Side-chain changes in a minibinder against an Eikenella DUF5376 family protein

The target is a DUF5376 family protein from Eikenella, or possibly one domain of it: MKLIYAYWFNPGYNQHEPICLSYEANERNLPSEPDHTTDFEEERILAALLGNSDSLYSAPFAKDKLNNPSVKRQLISTEGWDAEIVGDEVQMRFAFASEDPEDEDYQPILFLPRKEVAYAMEKWLAFLQRDIDPNYSEIIDTKEAYR

The starting design is a helical minibinder of 73 residues: NEARRYIRFLKIVLRRADRIDEDEFPFFKFRARRFVDYLRRYIKKYGGNSDDDDYEEVRRLLDEVEDVLEKLE

Predicted complex (target, then binder):
């Protein structure tokens, strides 16, 4: 998965603040192997989880739990997104989606690799702790978690 | 298109609001309010002065959800 961490000007507060965005598909090369499903939905839901995470409570909490190998099951949900650590995965869904497959509002659970979520969250918390710089951005490739 | 995804999500919230029991109102209002607050910050990132019809629909739906939430007791 690829993400962009940057700053944007919030006119409501008259200042720049951090943002997390999913990376656009035109920057993604064709996969070298067909076993990777980098779904735009997975990138978008991860960006939403990070964007709902703050530097005081939710990002530090999630980072600590994701990086603790003794933690096998832990809720790390945000307001709009149900998220749970389950073994080597983070299981995510829109909080208001239906669990009934026959409902028009049904959304399946998305399964994200825990190591990739942990890498992205660690980098996000570090980004939130920087001094604001409107000219600075980072491209985060979560595949770096396996190096 | 991110705006169309949020249009779909907001319509899901509105359909849920029509179907929930009074016992669920406090929890539903809490989560829905926080989701609305998140989306208002998000759409500011993409279009303070955007002419995009999809982002105008997101703004309209956000207002509608807030109105519905105020009517839940």
């Amino acid at each position: 998965m690829k993400l962009i961490y940057a700053y944007w000007f919030n006119p409501g507060y008259n200042q720049h603040e951090p943002i997390c965005l999913s990376y656009e598909a035109n920057e993604r090369n064709l996969p070298s192997e067909p076993d990777h499903t980098t779904d735009f939905e997975e990138e978008r839901i991860l960006a939403a989880l990070l964007g709902n995470s703050d530097s005081l409570y939710s990002a530090p909490f999630a980072k600590d739990k994701l990086n603790n190998p003794s933690v096998k099951r832990q809720l790390i949900s945000t307001e709009g997104w149900d998220a749970e650590i389950v073994g080597d995965e983070v299981q995510m869904r829109f909080a208001f989606a239906s669990e009934d497959p026959e409902d028009e509002d049904y959304q399946p659970i998305l399964f994200l690799p825990r190591k990739e979520v942990a890498y992205a969250m660690e980098k996000w918390l570090a980004f939130l702790q920087r001094d604001i710089d409107p000219n600075y951005s980072e491209i985060i490739d979560t595949k770096e978690a396996y190096r | 298109n991110e705006a169309r995804r949020y249009i779909r999500f907001l319509k899901i919230v509105l359909r849920r609001a029509d179907r929930i029991d009074e016992d669920e109102f406090p929890f539903f209002k809490f989560r829905a309010r926080r989701f609305v607050d998140y989306l208002r910050r998000y759409i500011k990132k993409y279009g303070g002065n955007s002419d995009d019809d999809d982002y105008e629909e997101v703004r309209r739906l956000l207002d509608e959800v807030e109105d519905v939430l105020e009517k839940l007791e």

The site combines aromatic target residues, including Trp8, Trp81, Phe94 and Phe96, with Arg44 and acidic residues such as Glu17, Glu79, Asp82 and Asp105. The binder faces it with helices 1 and 2. Every structure described here, and every gain, loss or lack of effect, is computed rather than measured. Each round makes changes to the reference, the best binder design so far.

What happens when the starting design changes phenylalanine 9 to leucine, arginine 41 to histidine and glycine 47 to isoleucine?

Predicted affinity increases, and this becomes the reference. In helix 1, Leu9 keeps the contacts with target Trp81 and Phe94 and adds Phe40. In helix 2, His41 trades a salt bridge to target Glu17 for hydrogen bonds to Glu17 and Tyr13. Position 47 makes no lasting contact, so the other changes are likelier contributors.

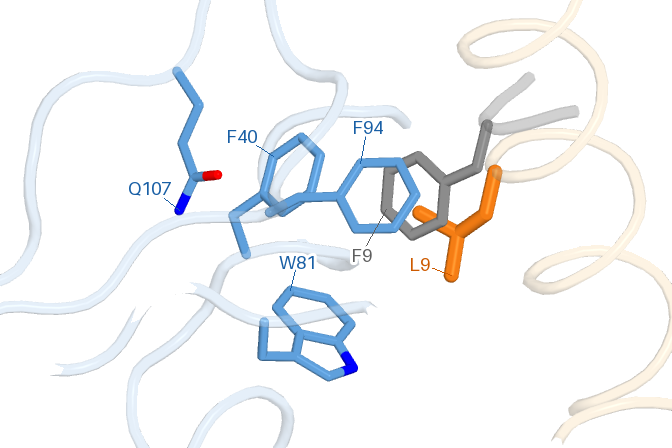
Phenylalanine 9 (old, gray) to leucine (new, orange), with target Phe40, Trp81 and Phe94 in blue. Each close-up shows one of several predicted models, with close polar atoms joined by dashes; a bond that most other predictions lack is treated as absent in the text.

What follows from changing arginine 16 to glutamine, arginine 31 to alanine and lysine 44 to leucine?

The design is a poorer predicted binder and is set aside. From helix 2, Arg31 pairs with target Asp82 and hydrogen-bonds to the backbone of Thr78 and Glu79; alanine retains only the Phe96 contact, and the binder shifts. That loss probably outweighs Gln16's new hydrogen bond to target Asp105. Binder position 44 has little contact to lose.

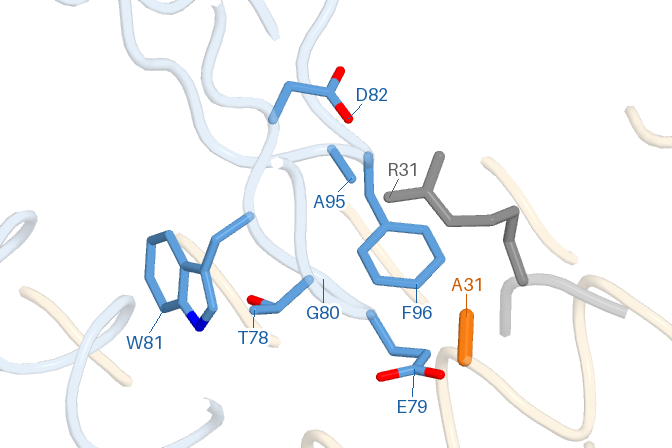
Arginine 31 to alanine, with target Thr78, Glu79, Asp82 and Phe96.

How do glutamate 2 to glutamine, leucine 9 to isoleucine and tyrosine 38 to isoleucine fare?

They are predicted to impair binding, so the reference stands. In helix 1, Gln2 exchanges a salt bridge to target Arg44 for backbone hydrogen bonds, while Ile9 keeps target Phe94 but loses Phe40 and Trp81. Isoleucine branches closer to the backbone than leucine, which may limit its reach. In helix 2, Ile38 meets target Glu79 instead of Gly51 and Asn52.

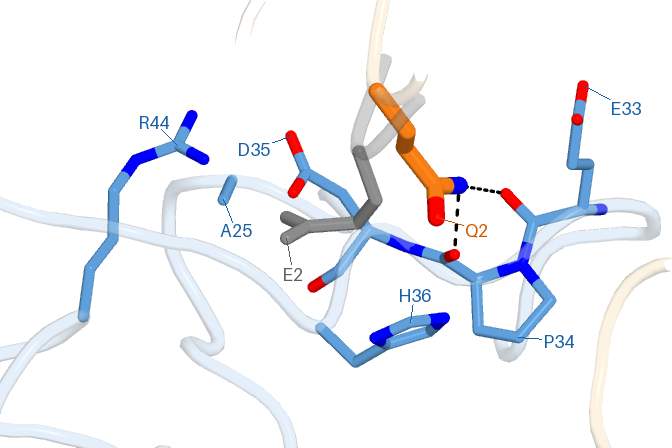
Glutamate 2 to glutamine, with target Glu33, Pro34, Asp35 and Arg44.

What about arginine 8 to alanine, leucine 9 to proline and tyrosine 38 to glutamate?

The modelled interaction gets weaker, and none is kept. Ala8 forfeits a salt bridge to target Asp39. Pro9 touches only target Phe94 and may distort helix 1, since proline cannot donate a backbone hydrogen bond. Glu38 bonds to the backbone of target Glu79 but brings like charges together. The binder also moves, and any of these could contribute.

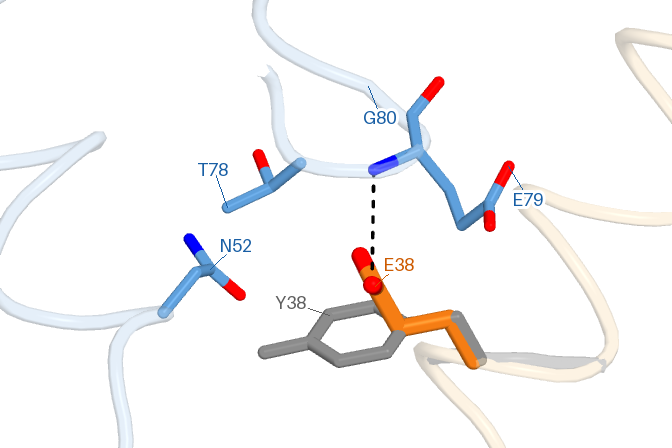
Tyrosine 38 to glutamate near target Asn52 and Glu79, with the old binder overlaid on the new pose.

What is the effect of arginine 5 to phenylalanine, phenylalanine 35 to tyrosine and lysine 44 to glycine?

The result is a better predicted binder and the new reference. In helix 1, Arg5 lies near the likewise positive target Arg44; Phe5 rests against Arg44, Ile45 and Trp81, plausibly replacing repulsion with nonpolar packing. In helix 2, Tyr35 keeps target Gly80, Phe94 and Phe96 and adds Glu79. Binder position 44 remains peripheral.

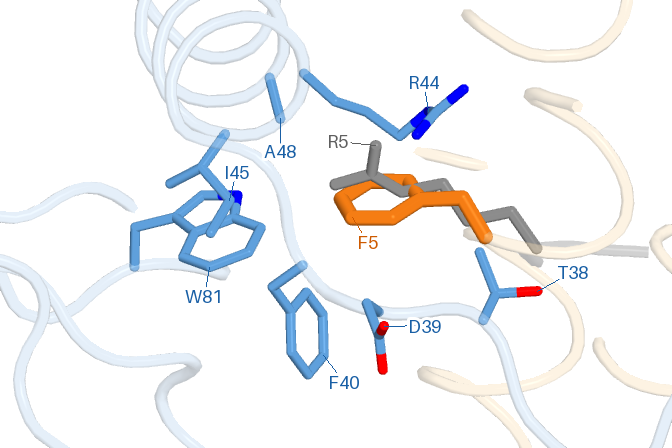
Arginine 5 to phenylalanine, with target Arg44, Ile45 and Trp81.

How does the design respond to arginine 4 to glutamate, tyrosine 35 to phenylalanine and histidine 41 to arginine?

Predicted affinity decreases, and the reference stays. Glu4 loses a hydrogen bond to the backbone of target Ser32, and Phe35 lets go of target Glu79. Arg41 gains salt bridges to target Glu17 and Asp54 but gives up Asn10 and Tyr13. The added charge pairs apparently do not cover the combined losses.

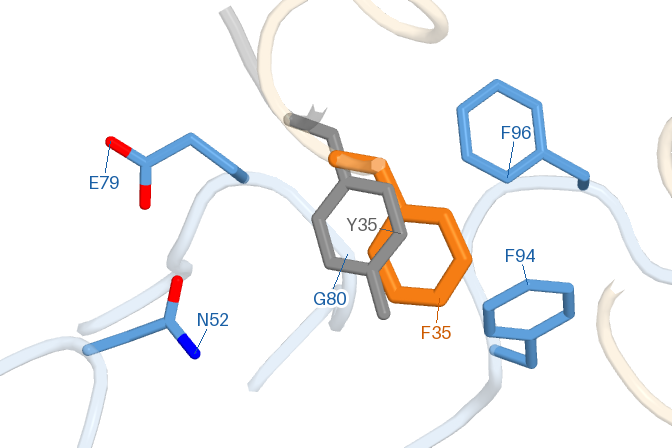
Tyrosine 35 to phenylalanine, with target Glu79, Gly80, Phe94 and Phe96.

What comes of asparagine 1 to glutamine with isoleucine 12 to tyrosine?

The pair is predicted to be neutral and is not adopted. Gln1, at the binder's tip, reaches target Arg28 and Asn29. In helix 1, Tyr12 leaves target Phe96 but packs more widely, hydrogen-bonding to Asp39 and the His36 backbone. Meanwhile binder Arg15 loses its salt bridges to target Glu104 and Asp105, so gains and losses may cancel.

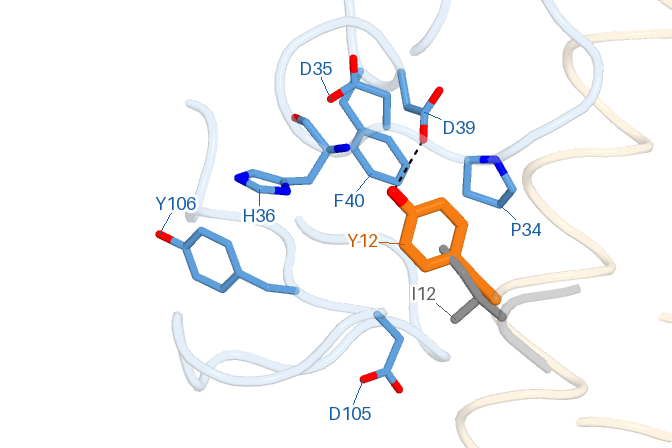
Isoleucine 12 to tyrosine, with target His36, Asp39, Phe40 and Asp105.

Where do arginine 16 to lysine and tyrosine 38 to glutamine lead?

They are predicted to improve binding, and both enter the reference. In helix 1, Lys16 lies against target Phe96, whereas arginine bonds to its backbone. Gln38 gives up hydrogen bonds to the backbone of target Gly51 and Asn52 and settles among Asn52, Ser53 and Glu79. An uncharged amide may suit that polar patch, though the contacts do not clearly explain the gain.

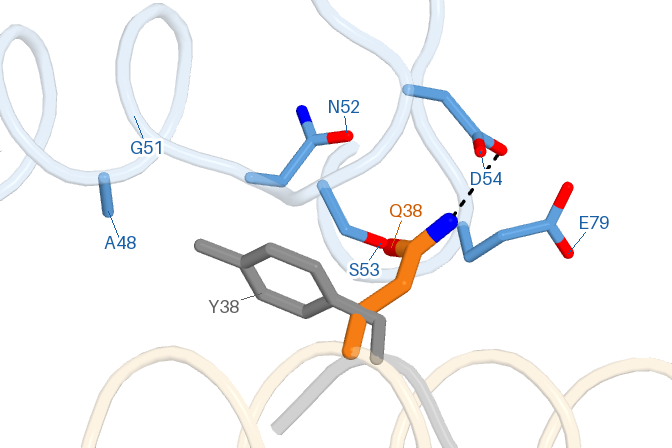
Tyrosine 38 to glutamine, with target Gly51, Asn52, Ser53 and Glu79.

What results from lysine 16 to phenylalanine, alanine 32 to isoleucine and tyrosine 35 to threonine?

Predicted affinity decreases sharply, and the changes are dropped. All three positions still touch target Phe96, but Thr35 loses target Glu79 while bonding to the Gly80 backbone. The binder shifts, and its Phe28 parts from target Phe96. Extra bulk at position 32 or the missing ring at 35 may reseat helix 2.

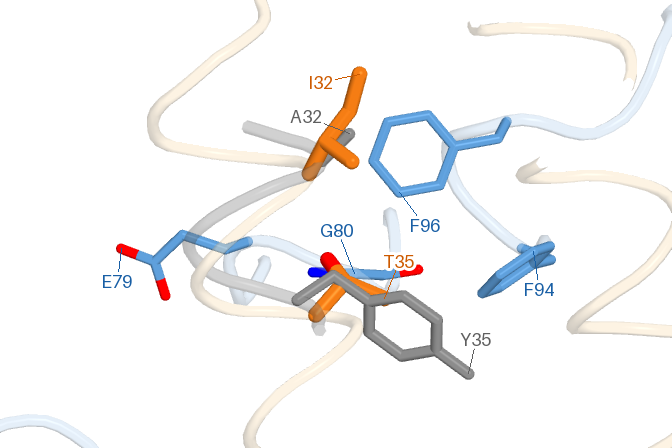
Tyrosine 35 to threonine and alanine 32 to isoleucine, with target Glu79, Gly80, Phe94 and Phe96.

How does a round of lysine 16 to arginine, arginine 31 to isoleucine and glutamine 38 to alanine turn out?

This is a far poorer predicted binder, leaving the reference in place. Arg16 regains its bond to the target Phe96 backbone. Ile31 still packs against the target but cannot supply arginine's backbone hydrogen bonds or salt bridge to Asp82, and Ala38 loses touch with the polar patch. These helix 2 losses are the likely cost.

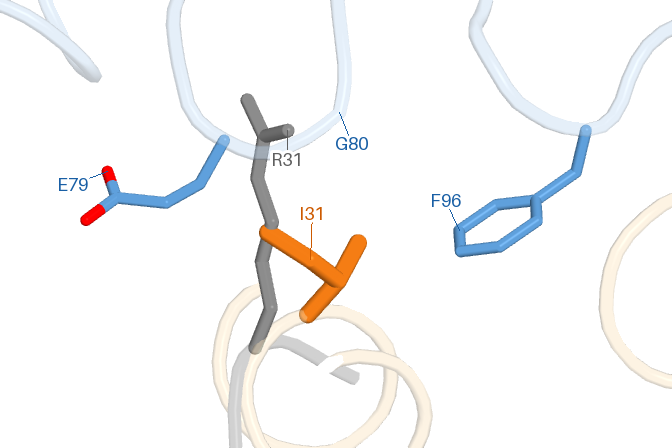
Arginine 31 to isoleucine near target Glu79, Gly80 and Phe96, with the old binder overlaid on the new pose.

What do glutamate 2 to isoleucine, phenylalanine 5 to tryptophan and tyrosine 35 to valine do together?

Predicted affinity is about the same, and the reference is retained. Trp5 covers the same target residues as phenylalanine. Ile2 loses polar bonds to target Ser22 and Arg44, and Val35 keeps only target Phe94. New contacts in a shifted pose, including binder Phe30 against target Glu79, may compensate. A ring at position 35 thus appears dispensable in this setting.

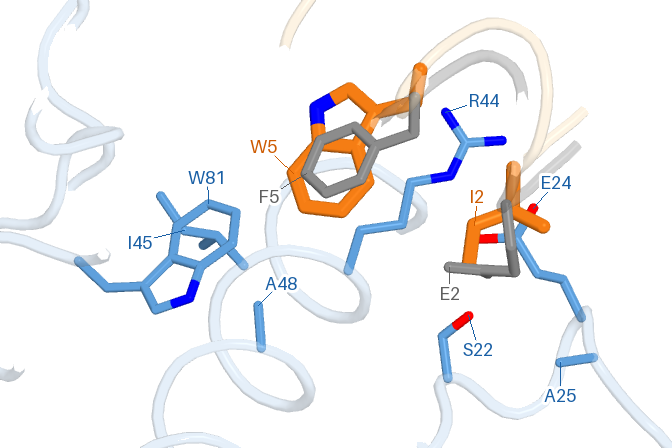
Phenylalanine 5 to tryptophan and glutamate 2 to isoleucine, with target Ser22, Arg44, Ile45 and Trp81.

And alanine 32 to valine, tyrosine 35 to glutamate and asparagine 49 to isoleucine?

The set is predicted to be strongly deleterious and is discarded. Val32 still meets target Phe96, but the pose moves, and Glu35 abandons target Phe94 and Phe96 for a hydrogen bond to Asn52. At the end of helix 2, Ile49 loses target Trp8 and Phe9. A charge at position 35 probably suits the aromatic surface poorly, although crowding at 32 could also matter.

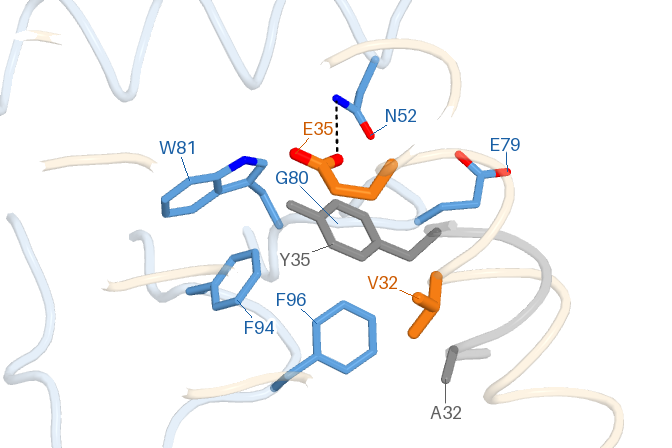
Tyrosine 35 to glutamate and alanine 32 to valine, with target Asn52, Phe94 and Phe96.

What happens with glutamate 2 to asparagine, leucine 9 to isoleucine and valine 13 to alanine?

The modelled interaction gets much weaker, so the reference holds. Asn2 only grazes target Ser22 and Arg44, where glutamate bonds to both. Ile9 swaps target Trp81 for Phe40, and Ala13 no longer reaches target Phe94. Helix 1 seems to lose polar anchoring and nonpolar fit at once.

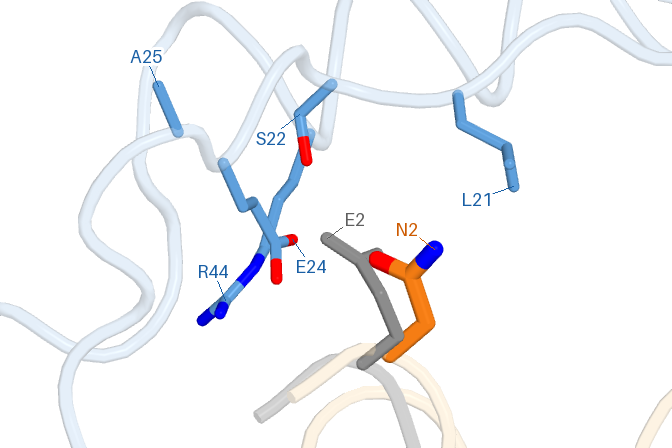
Glutamate 2 to asparagine, with target Ser22, Ala25 and Arg44.

What is the outcome of glutamate 2 to alanine with histidine 41 to arginine?

The modelled interaction is essentially unchanged, and neither is carried forward. Ala2 loses the bonds to target Ser22 and Arg44, while Arg41 keeps target Asn10 and Tyr13 and forms a salt bridge with Glu17. Unless arginine masks a loss, binder Glu2 matters little, which points toward positions 9 and 13 in the preceding round.

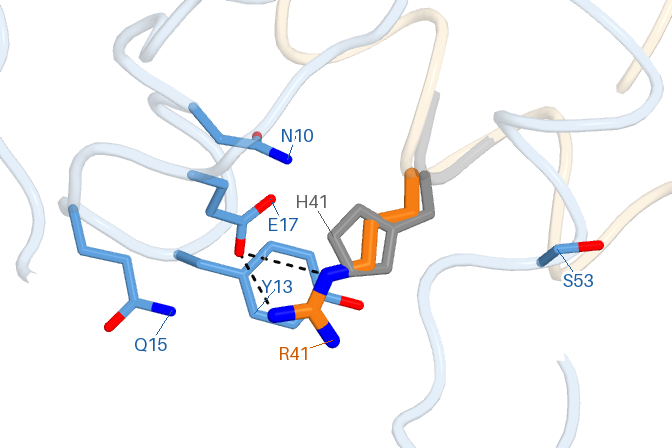
Histidine 41 to arginine, with target Asn10, Tyr13 and Glu17.

How do asparagine 1 to tryptophan and asparagine 49 to isoleucine compare with the reference?

They are predicted to impair binding and are left behind. Trp1 gains contact with target Ala25. Ile49 stays against target Trp8 but lacks the amide that bonds to the Phe9 backbone, and binder Glu2 loses its salt bridge to target Arg44. The lost polar contacts may outweigh the added packing.

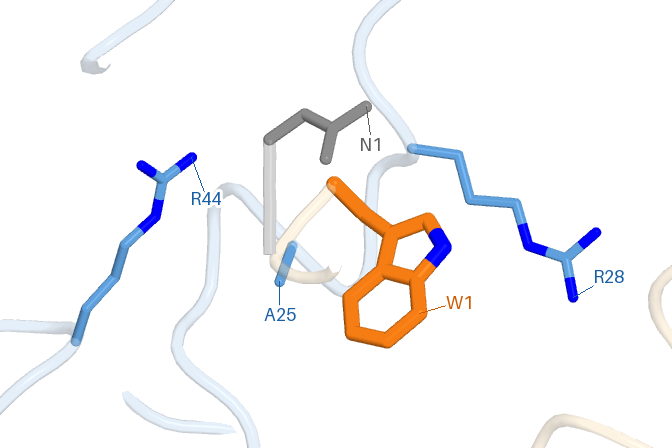
Asparagine 1 to tryptophan, with target Ala25, Arg28 and Arg44.

What about arginine 19 to lysine, asparagine 49 to lysine and glutamate 64 to glutamine?

This round is predicted to be neutral, and the reference stays. In helix 1, Lys19 preserves the salt bridge to target Asp103, and position 64, in helix 3, makes no regular contact. Lys49 keeps target Trp8 without bonding to Phe9, suggesting that this hydrogen bond is not essential.

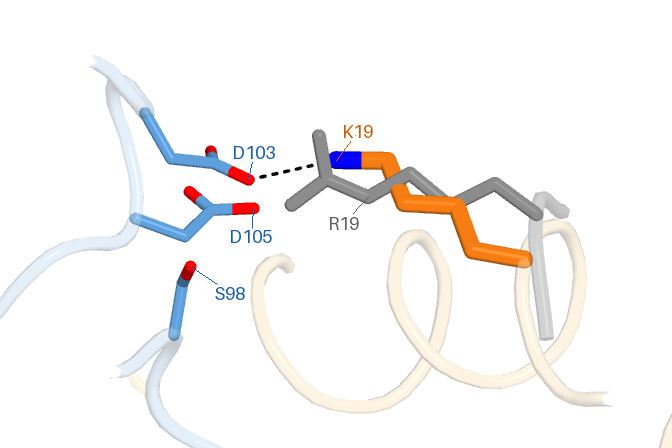
Arginine 19 to lysine, with target Ser98, Asp103 and Asp105.

What follows from arginine 31 to tyrosine, histidine 41 to tyrosine and serine 50 to glutamine?

Predicted affinity decreases, and the design is not kept. Tyr31 touches only target Phe96, losing the bonds to Thr78, Glu79 and Asp82. Tyr41 retains target Tyr13 and Glu17 but not Asn10, and Gln50 reaches target Trp8 from a loop. Removing binder Arg31 is again the likeliest cause.

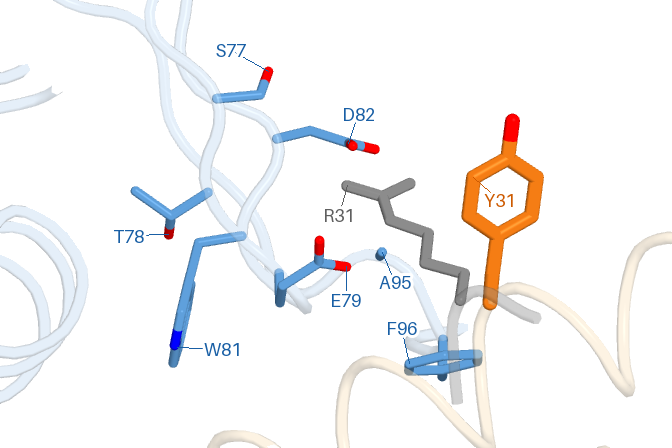
Arginine 31 to tyrosine, with target Thr78, Glu79, Asp82 and Phe96.

How do phenylalanine 5 to tyrosine, arginine 15 to leucine and tyrosine 46 to arginine fare?

Predicted binding stays about level, so the reference remains. Tyr5 keeps a ring against target Arg44 and Trp81, and Leu15 touches target Glu104 and Asp105 without the former salt bridges. In helix 2, Arg46 keeps target Trp8, trades Ile19 for Leu21 and bonds to the Ala25 backbone, perhaps offsetting that loss.

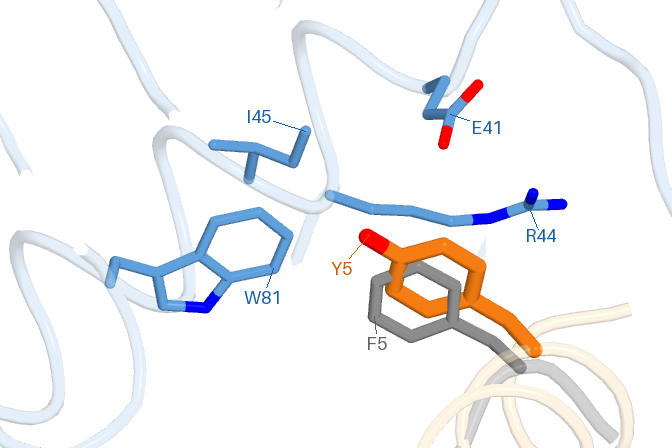
Phenylalanine 5 to tyrosine, with target Glu41, Arg44, Ile45 and Trp81.

The best design overall comes from the eighth round and is a far better predicted binder than the start. It carries Phe5, Leu9, Lys16, Tyr35, Gln38, His41, Gly44 and Ile47.

Its sequence is: NEARFYIRLLKIVLRKADRIDEDEFPFFKFRARRYVDQLRHYIGKYIGNSDDDDYEEVRRLLDEVEDVLEKLE

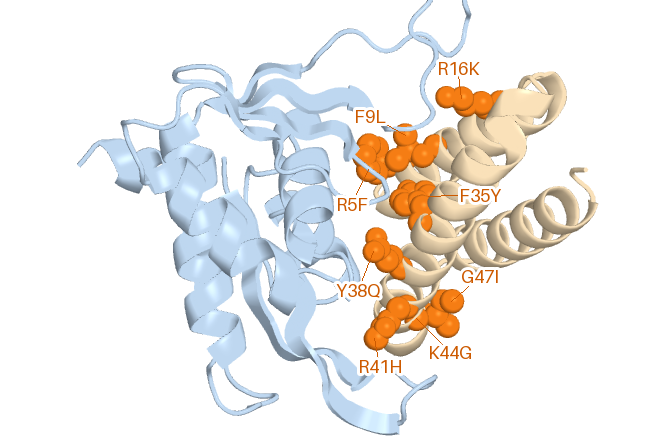
The final complex, with the target pale blue, the binder pale orange and side chains that differ from the start as orange spheres.

What, then, does this target want? Because the changes come in groups, preferences at single positions are inferences. The predictions favor nonpolar cover for target Trp81, Phe94 and Phe96, supplied by an aromatic residue at binder position 5 together with Leu9, Ile12, Val13, Phe28, a small Ala32 and Tyr35. Valine at 35 is tolerated in one combination.

Around that core, they favor binder Arg31, whose long, charged side chain links target Asp82 with the Thr78 and Glu79 backbone; every design that replaces it is a poorer predicted binder. They also favor an uncharged, polar Gln38 beside target Asn52 and Glu79, and a hydrogen-bonding residue such as His41 that engages target Asn10, Tyr13 and Glu17 together. Binder positions 2 and 15 appear more forgiving, and either lysine or arginine serves at 19.

The predictions weigh against binders with isoleucine or proline at 9, alanine at 13, larger branched residues at 32, threonine or glutamate at 35, isoleucine, glutamate or alanine at 38, or isoleucine at 49. They favor preserving the central packing and its polar border over adding contacts at the edges.